The target is a DUF4440 domain-containing protein from Polaromonas.

Target sequence: MPSPDLEDLHDVAAATQGWIQAFNAGEVASVCALYHPEAVLWGITAPSLITTPQGLRAYFEGHCAAVPPPSIRLGAQRVRVYAGAAINTGSYTLHTRTEGQQRALPARFSFTYCKIGSDWLIVDHHSSFVPA

Starting binder: QKYKKGHAYEVDLNDEDDPDTPDGKLSRAMQQWLNIYELIKKYGEDNEELKELYEEAQEEFVEAKEEYDEEEEQ

Predicted structure:
């Protein structure tokens, strides 16, 4: 059986995969449920830090209201596990449609997780476009 | 300075890595483990075939991680 630390690597990677799946499905409530109530988010289109569950929900409602909704394809990632916390840092491509044109926008992310019971919840999330 | 002793564990994952390298083997092993985990969530924890595949994926990941760690340490 793998050590608890190797299971933590798996579980954090699984949490990120779950986030991607929920976002790509446009399931706002499911996305929001992955965040700790005290989480902060600097979203890729947010000019200011989002610090409340209500703000976080509004942010994802905005993204998922697009027709068609955007999707994310995960790129490289580095998972680091510490005692009770983990960080996933990586890249992704944001796929959107603007004025009938498909766009693939390269971006970077970091997710900071805390383990609460048996769950890894997001406590800090930062995302940005790759500079031109 | 040996700051890595303060870390629990880490892994780099990229599905574009060459699967015949330690990096690519590690990424592939993690992805296989995640895929079987999702199947277990979908079809239930009592499926013996999925449980065997899960254990095999865990073992493959452990082996790939050990090989990767040895390459990093030289």

Every structure and every effect on binding described here comes from computation, and none has been measured.

## Step 1: D12I

On the binder's strand, D12 rests against target R78 and forms a salt bridge with it. What happens when D12I removes the charge?

Prediction: Computed binding goes up, and this design becomes the running best. I12 still lies against R78 without the salt bridge, while binder M30 loses contact with target A13. Isoleucine branches at its beta carbon, a shape that favors strands, and this may be worth more here than the charge pair.

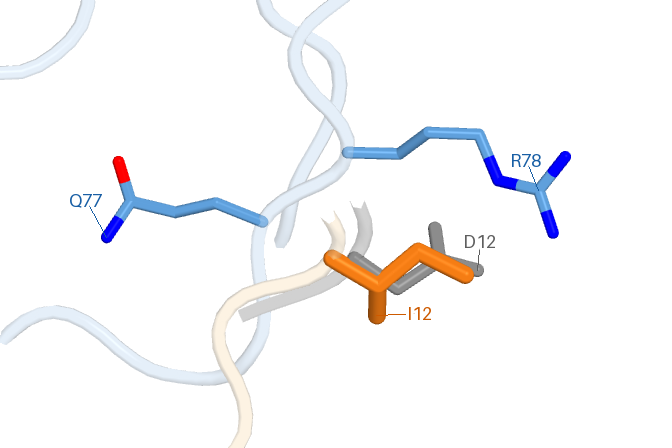
D12I beside target Q77 and R78, with the old side chain gray, the new one orange and target residues blue. Throughout, dashed lines are the polar contacts of just the one model drawn; the text counts only contacts that most of the models share.

## Step 2: Y9L

Binder Y9 touches target D5 and L9, hydrogen-bonds to D5, and pairs backbone to backbone with target V81. How does Y9L fare?

Prediction: The design ranks higher, and Y9L is carried forward. Leucine gives up the hydrogen bond to D5, keeps the other contacts and adds target P4 and L6. Among the changes elsewhere, binder Y54 gains a hydrogen bond to target E7, and contacts with target P2 disappear. Removing the bulky ring may let the surfaces settle together better.

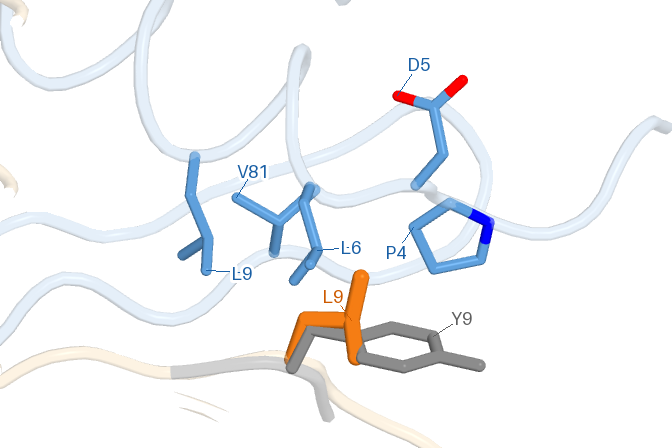
Y9L among target P4, D5, L6, L9 and V81.

## Step 3: L34F

From the binder's first helix, L34 meets H10, A13 and A14 on a target helix. What does L34F do?

Prediction: Computed binding goes down sharply, so leucine stays. The variant cannot be placed reliably on the target, leaving no new contacts to read. Alanines let helices approach closely, and a rigid ring plausibly needs more room than this spot offers.

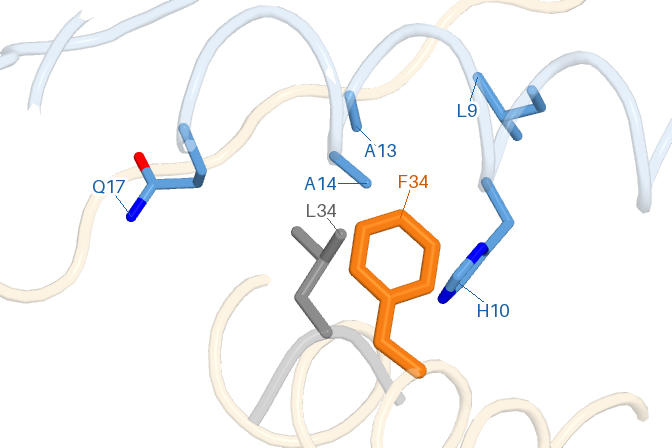
L34F with target H10, A13, A14 and Q17.

## Step 4: A8L and F61N

Binder A8, in a loop, touches target Y82, while F61, in the binder's second helix, leans on target L6 and L9. Where do A8L and F61N together leave the design?

Prediction: It ranks far lower, and neither substitution is kept. No dependable model of the complex emerges. Replacing a ring with a small polar amide beside two leucines probably costs hydrophobic packing, though that effect cannot be separated from A8L.

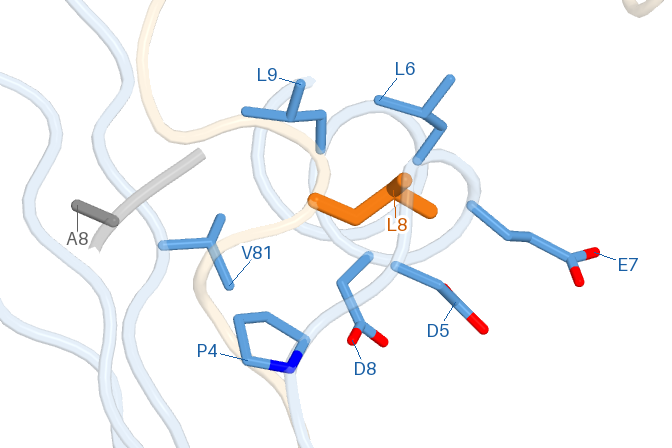
A8L overlaid on the earlier design's pose, near target P4, D5, L6, L9 and V81.

## Step 5: I12M

Binder I12 lies along target R78. Does I12M, which brings in a longer, unbranched side chain, make a difference?

Prediction: The predicted affinity falls, and the running best keeps isoleucine. Methionine still touches R78, but contacts rearrange elsewhere, and binder Y54 loses its hydrogen bond to target E7. With both aspartate and methionine ranking below isoleucine, a strand-favoring shape seems to matter beyond hydrophobicity alone.

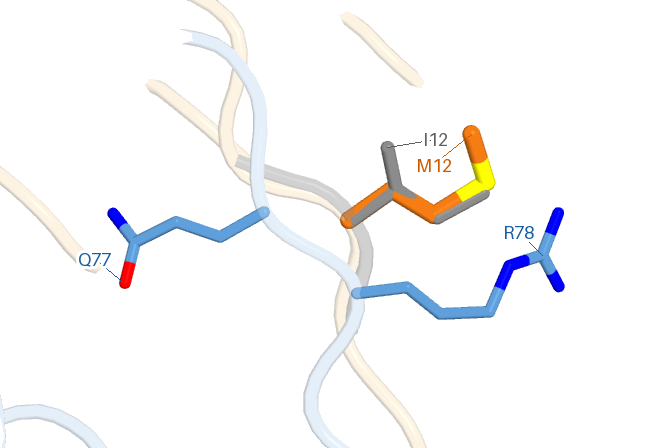
I12M next to target Q77 and R78.

## Step 6: V11L and Y54F

Binder V11 touches target L9 and V79 and pairs with the V79 backbone. Binder Y54 hydrogen-bonds to target E7. What follows from V11L with Y54F?

Prediction: Computed binding goes down steeply, and both are discarded. L11 keeps valine's partners, but the binder shifts on the target. F54, lacking the hydroxyl, loses E7 and meets target M1 and P2, while binder M30 leaves target L9 and H10. The lost hydrogen bond, the altered shape at position 11, or both could be responsible.

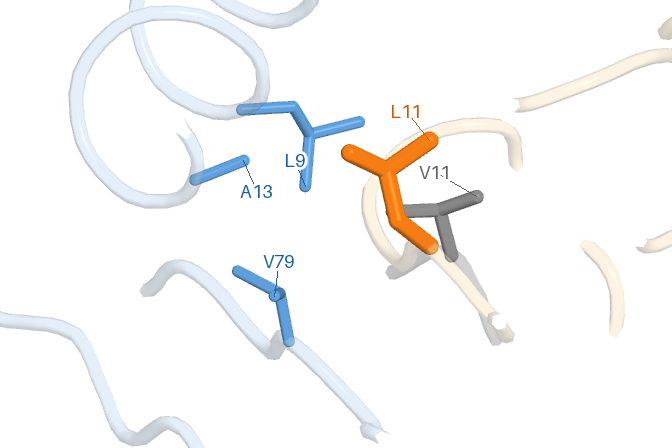
V11L with target L9, A13 and V79.

## Step 7: A8F, L13I and Q58K

Binder A8 touches target Y82, binder L13 lies against target Q77 and pairs with its backbone, and binder Q58 has no consistent partner. How do A8F, L13I and Q58K perform together?

Prediction: The predicted affinity rises, and all three enter the running best. F8 contacts target R80 as well as Y82, I13 keeps leucine's contacts, and K58 forms a salt bridge with target E7. A ring against flat side chains, another beta-branched strand residue and a new charge pair could each help, but their shares are unknown.

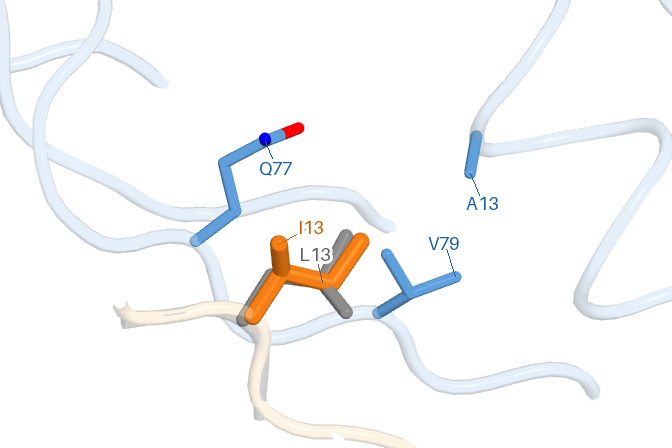
L13I near target A13, Q77 and V79.

## Step 8: L9M

The binder's L9 nestles among the target's P4, D5, L6 and L9, with its backbone bonded to target V81. What comes of L9M?

Prediction: The ranking hardly moves, and leucine remains. Methionine makes the same contacts, although binder E38 loses a hydrogen bond to target Q17. The site appears to accept either of these similarly sized nonpolar side chains.

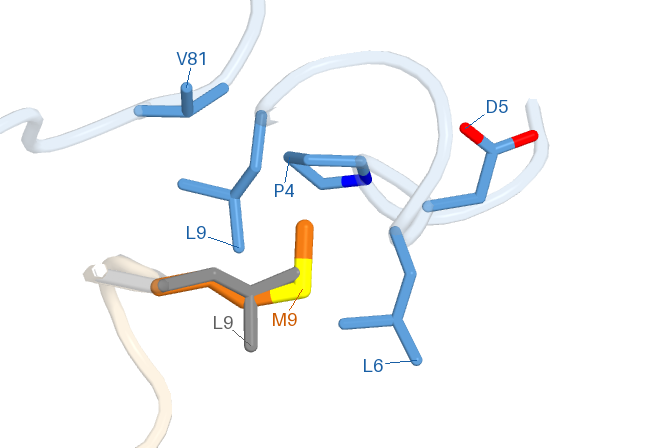
L9M surrounded by target P4, D5, L6, L9 and V81.

## Step 9: L9A, E10D and E38Q

Binder L9 occupies that same patch. Binder E10 forms a salt bridge with target R78 and touches R80, and binder E38 hydrogen-bonds to target Q17 and Q21. What is the effect of L9A, E10D and E38Q?

Prediction: Computed binding holds about level, and none is adopted. D10 and Q38 preserve their predecessors' contacts. A9 loses target P4 and L6 but keeps the backbone pairing, while binder K58 and V62 pick up target P2. Unless the other changes compensate, leucine's extra contacts matter little, which suggests that Y9L helped mainly by removing tyrosine.

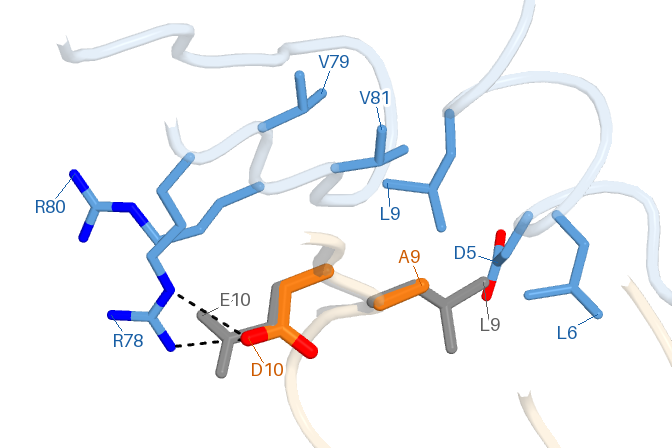
L9A and E10D with target D5, L9, R78, R80 and V81.

## Step 10: F8K, E38I and K65R

Binder F8 rests on target R80 and Y82, binder E38 bonds to target Q17 and Q21, and binder K65 touches target L6. How does a variant with F8K, E38I and K65R compare?

Prediction: It ranks lower and is set aside. K8 finds no lasting partner, I38 touches Q17 without either hydrogen bond, and R65 stays on L6. Binder Y54 also loses its bond to target E7. The missing ring and hydrogen bonds are plausible causes, but no single substitution can be blamed.

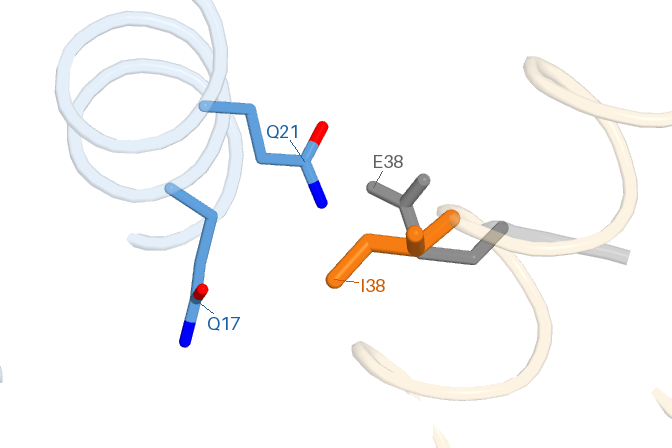
E38I facing target Q17 and Q21.

## Step 11: E10R

Binder E10 pairs its negative charge with target R78 and lies against target R80. What happens when E10R reverses that charge?

Prediction: The predicted affinity is essentially unchanged, and glutamate stays. R10 touches both arginines, with its positive charge close to R78. The salt bridge may contribute little, as is common where water can reach, or the added packing may offset the repulsion.

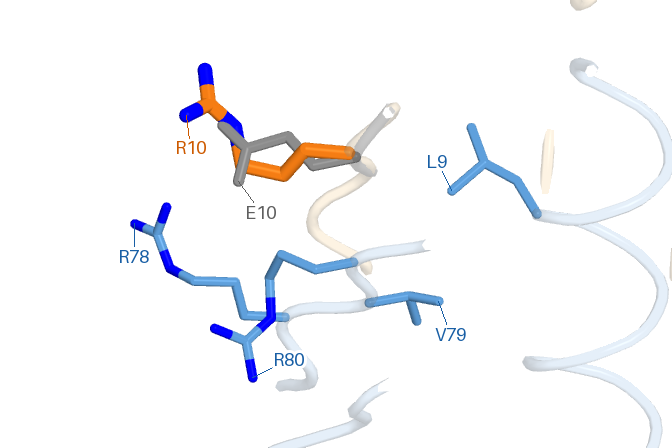
E10R alongside target R78, V79 and R80.

## Step 12: E10D and V11I

Next to binder E10 and its partners, target R78 and R80, binder V11 sits against target L9 and V79. What do E10D and V11I change?

Prediction: Computed binding stays much the same, so the running best stands. Both new residues reproduce the old contacts, including the salt bridge and the backbone pairing. Isoleucine shares valine's beta branching, which may be why it fits, though the earlier variant with leucine also carried Y54F and offers no clean comparison.

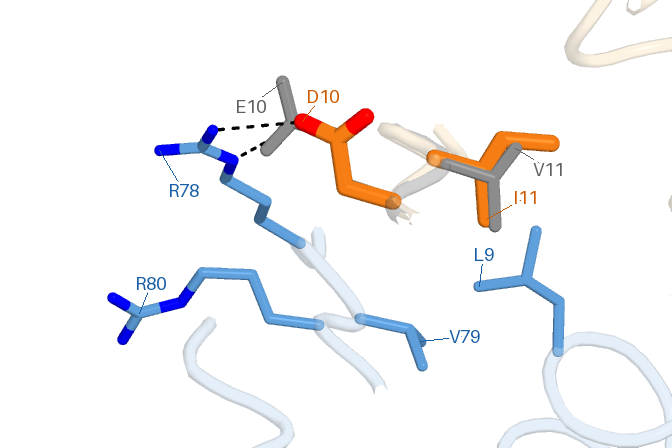
V11I and E10D with target L9, R78, V79 and R80.

## Step 13: F8E and N14I

In the loops flanking the binder's strand, F8 contacts target R80 and Y82, and N14 contacts target A76. How do F8E and N14I turn out?

Prediction: The predicted affinity falls, and neither is retained. E8 leaves R80 and Y82, instead touching target P4 and making a backbone hydrogen bond with target V81. I14 only grazes A76. Both variants that trade the ring for a charge rank lower, hinting that it matters, although each carries other changes.

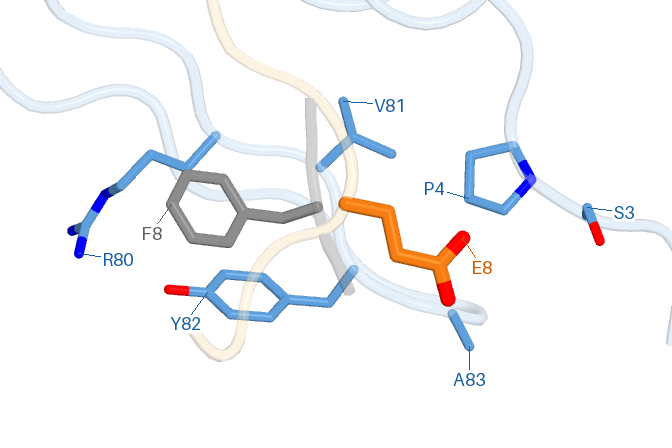
F8E near target P4, R80, V81 and Y82.

## Step 14: F8W

Binder F8 lays a single ring against target R80 and Y82. What does the double ring of F8W do?

Prediction: The two designs rank about equally, and F8 stays in the running best. Tryptophan contacts the same target residues. Its extra surface finds no new partner, so one ring is probably enough.

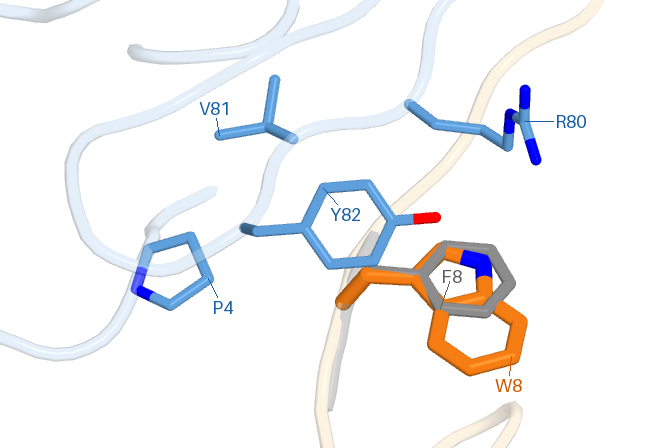
F8W beside target R80, V81 and Y82.

## Step 15: K41E

K41, on the binder's first helix, only brushes target Q21. Does the charge reversal K41E matter?

Prediction: Computed binding barely changes, and the substitution is not kept. E41 has no persistent contact with the target, and binder E38 loses its hydrogen bond to target Q17. Position 41 seems too peripheral for its charge to count for much.

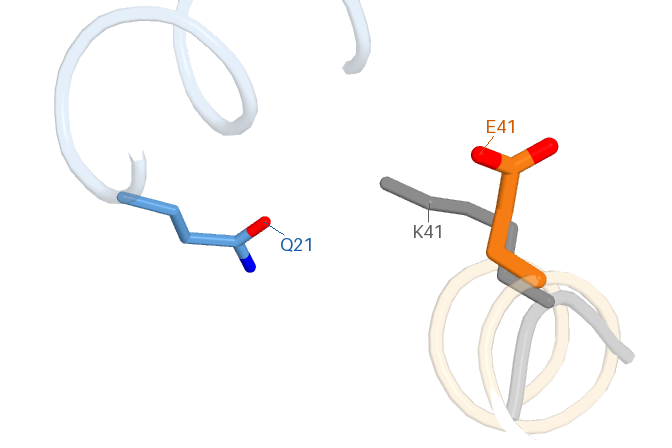
K41E and target Q21.

## Step 16: K65W

K65, on the binder's second helix, lies against target L6. How does K65W affect the design?

Prediction: The predicted affinity stays about where it was, and lysine remains. Tryptophan reaches target L9 as well as L6. That looks like a good hydrophobic match, and the contacts do not explain why it brings no gain.

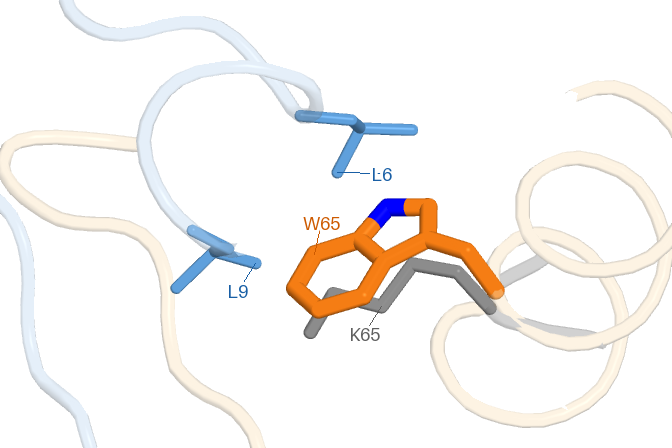
K65W with target L6 and L9.

## Step 17: L34I

Binder L34 sits against target H10, A13 and A14. What happens when L34I keeps the volume but moves the branch?

Prediction: The design ranks about the same, so leucine is retained. I34 keeps A13 and A14 and trades H10 for target Q17. Binder Q31 gains a hydrogen bond to Q17, while binder E38 loses its bonds to Q17 and Q21. Set beside L34F, this suggests that size matters more here than branching.

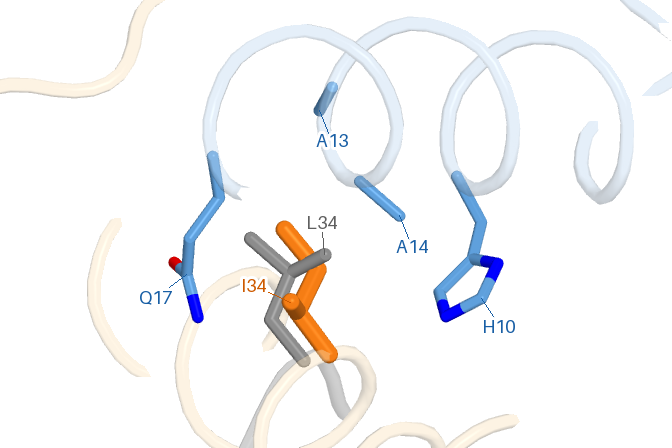
L34I against target H10, A13, A14 and Q17.

## Step 18: H7G and F8Y

Binder H7 makes only glancing contact with target V81 and Y82, while binder F8 rests on target R80 and Y82. What results from H7G with F8Y?

Prediction: Computed binding goes up, and both join the running best. Y8 keeps the ring's partners, and G7 lightly touches target P4, V81 and Y82. Binder Y3 now lies against P4 and hydrogen-bonds to its backbone, while binder E10 loses contact with R80. Glycine's flexibility may let the loop bring Y3 into place, but the new hydroxyl at position 8 could also contribute.

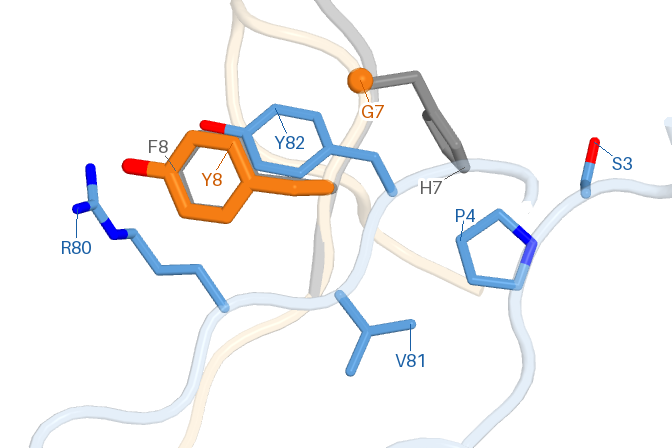
F8Y and H7G with target P4, R80, V81 and Y82.

## The resulting design

The best design overall comes from step 18 and ranks far higher than the starting binder. Relative to that start, it carries H7G, A8Y, Y9L, D12I, L13I and Q58K.

Final binder: QKYKKGGYLEVIINDEDDPDTPDGKLSRAMQQWLNIYELIKKYGEDNEELKELYEEAKEEFVEAKEEYDEEEEQ

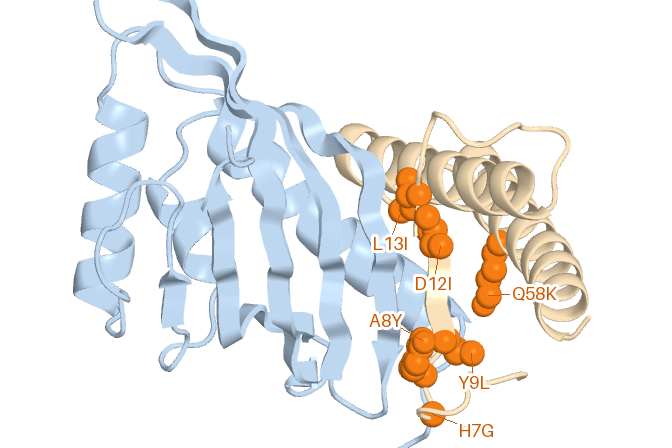
The whole final complex, with the target pale blue, the binder pale orange and side chains that differ from the start as orange spheres.

## What this target wants

The predictions favor a binder strand whose positions 9, 11 and 13 pair with the backbone of target V81, V79 and Q77. They prefer leucine to tyrosine at 9, where methionine also serves, and accept valine or isoleucine at 11. At 12, against target R78, isoleucine outranks aspartate and methionine. An aromatic ring at binder position 8 appears to suit target R80 and Y82, although it, G7, I13 and K58 bring their gains only in combined substitutions.

On the binder's helices, the favored designs place a medium aliphatic side chain at 34 against target A13 and A14, F61 against target L6 and L9, and Y54 and K58 as polar partners for target E7. Charge at binder positions 10 and 41 matters little, as does extra bulk at 65.

The clearest thing to avoid is phenylalanine at binder position 34. Less certainly, because the changes come in groups, the predictions also disfavor a charge at 8, a small polar residue at 61, and leucine at 11 together with loss of the hydroxyl at 54.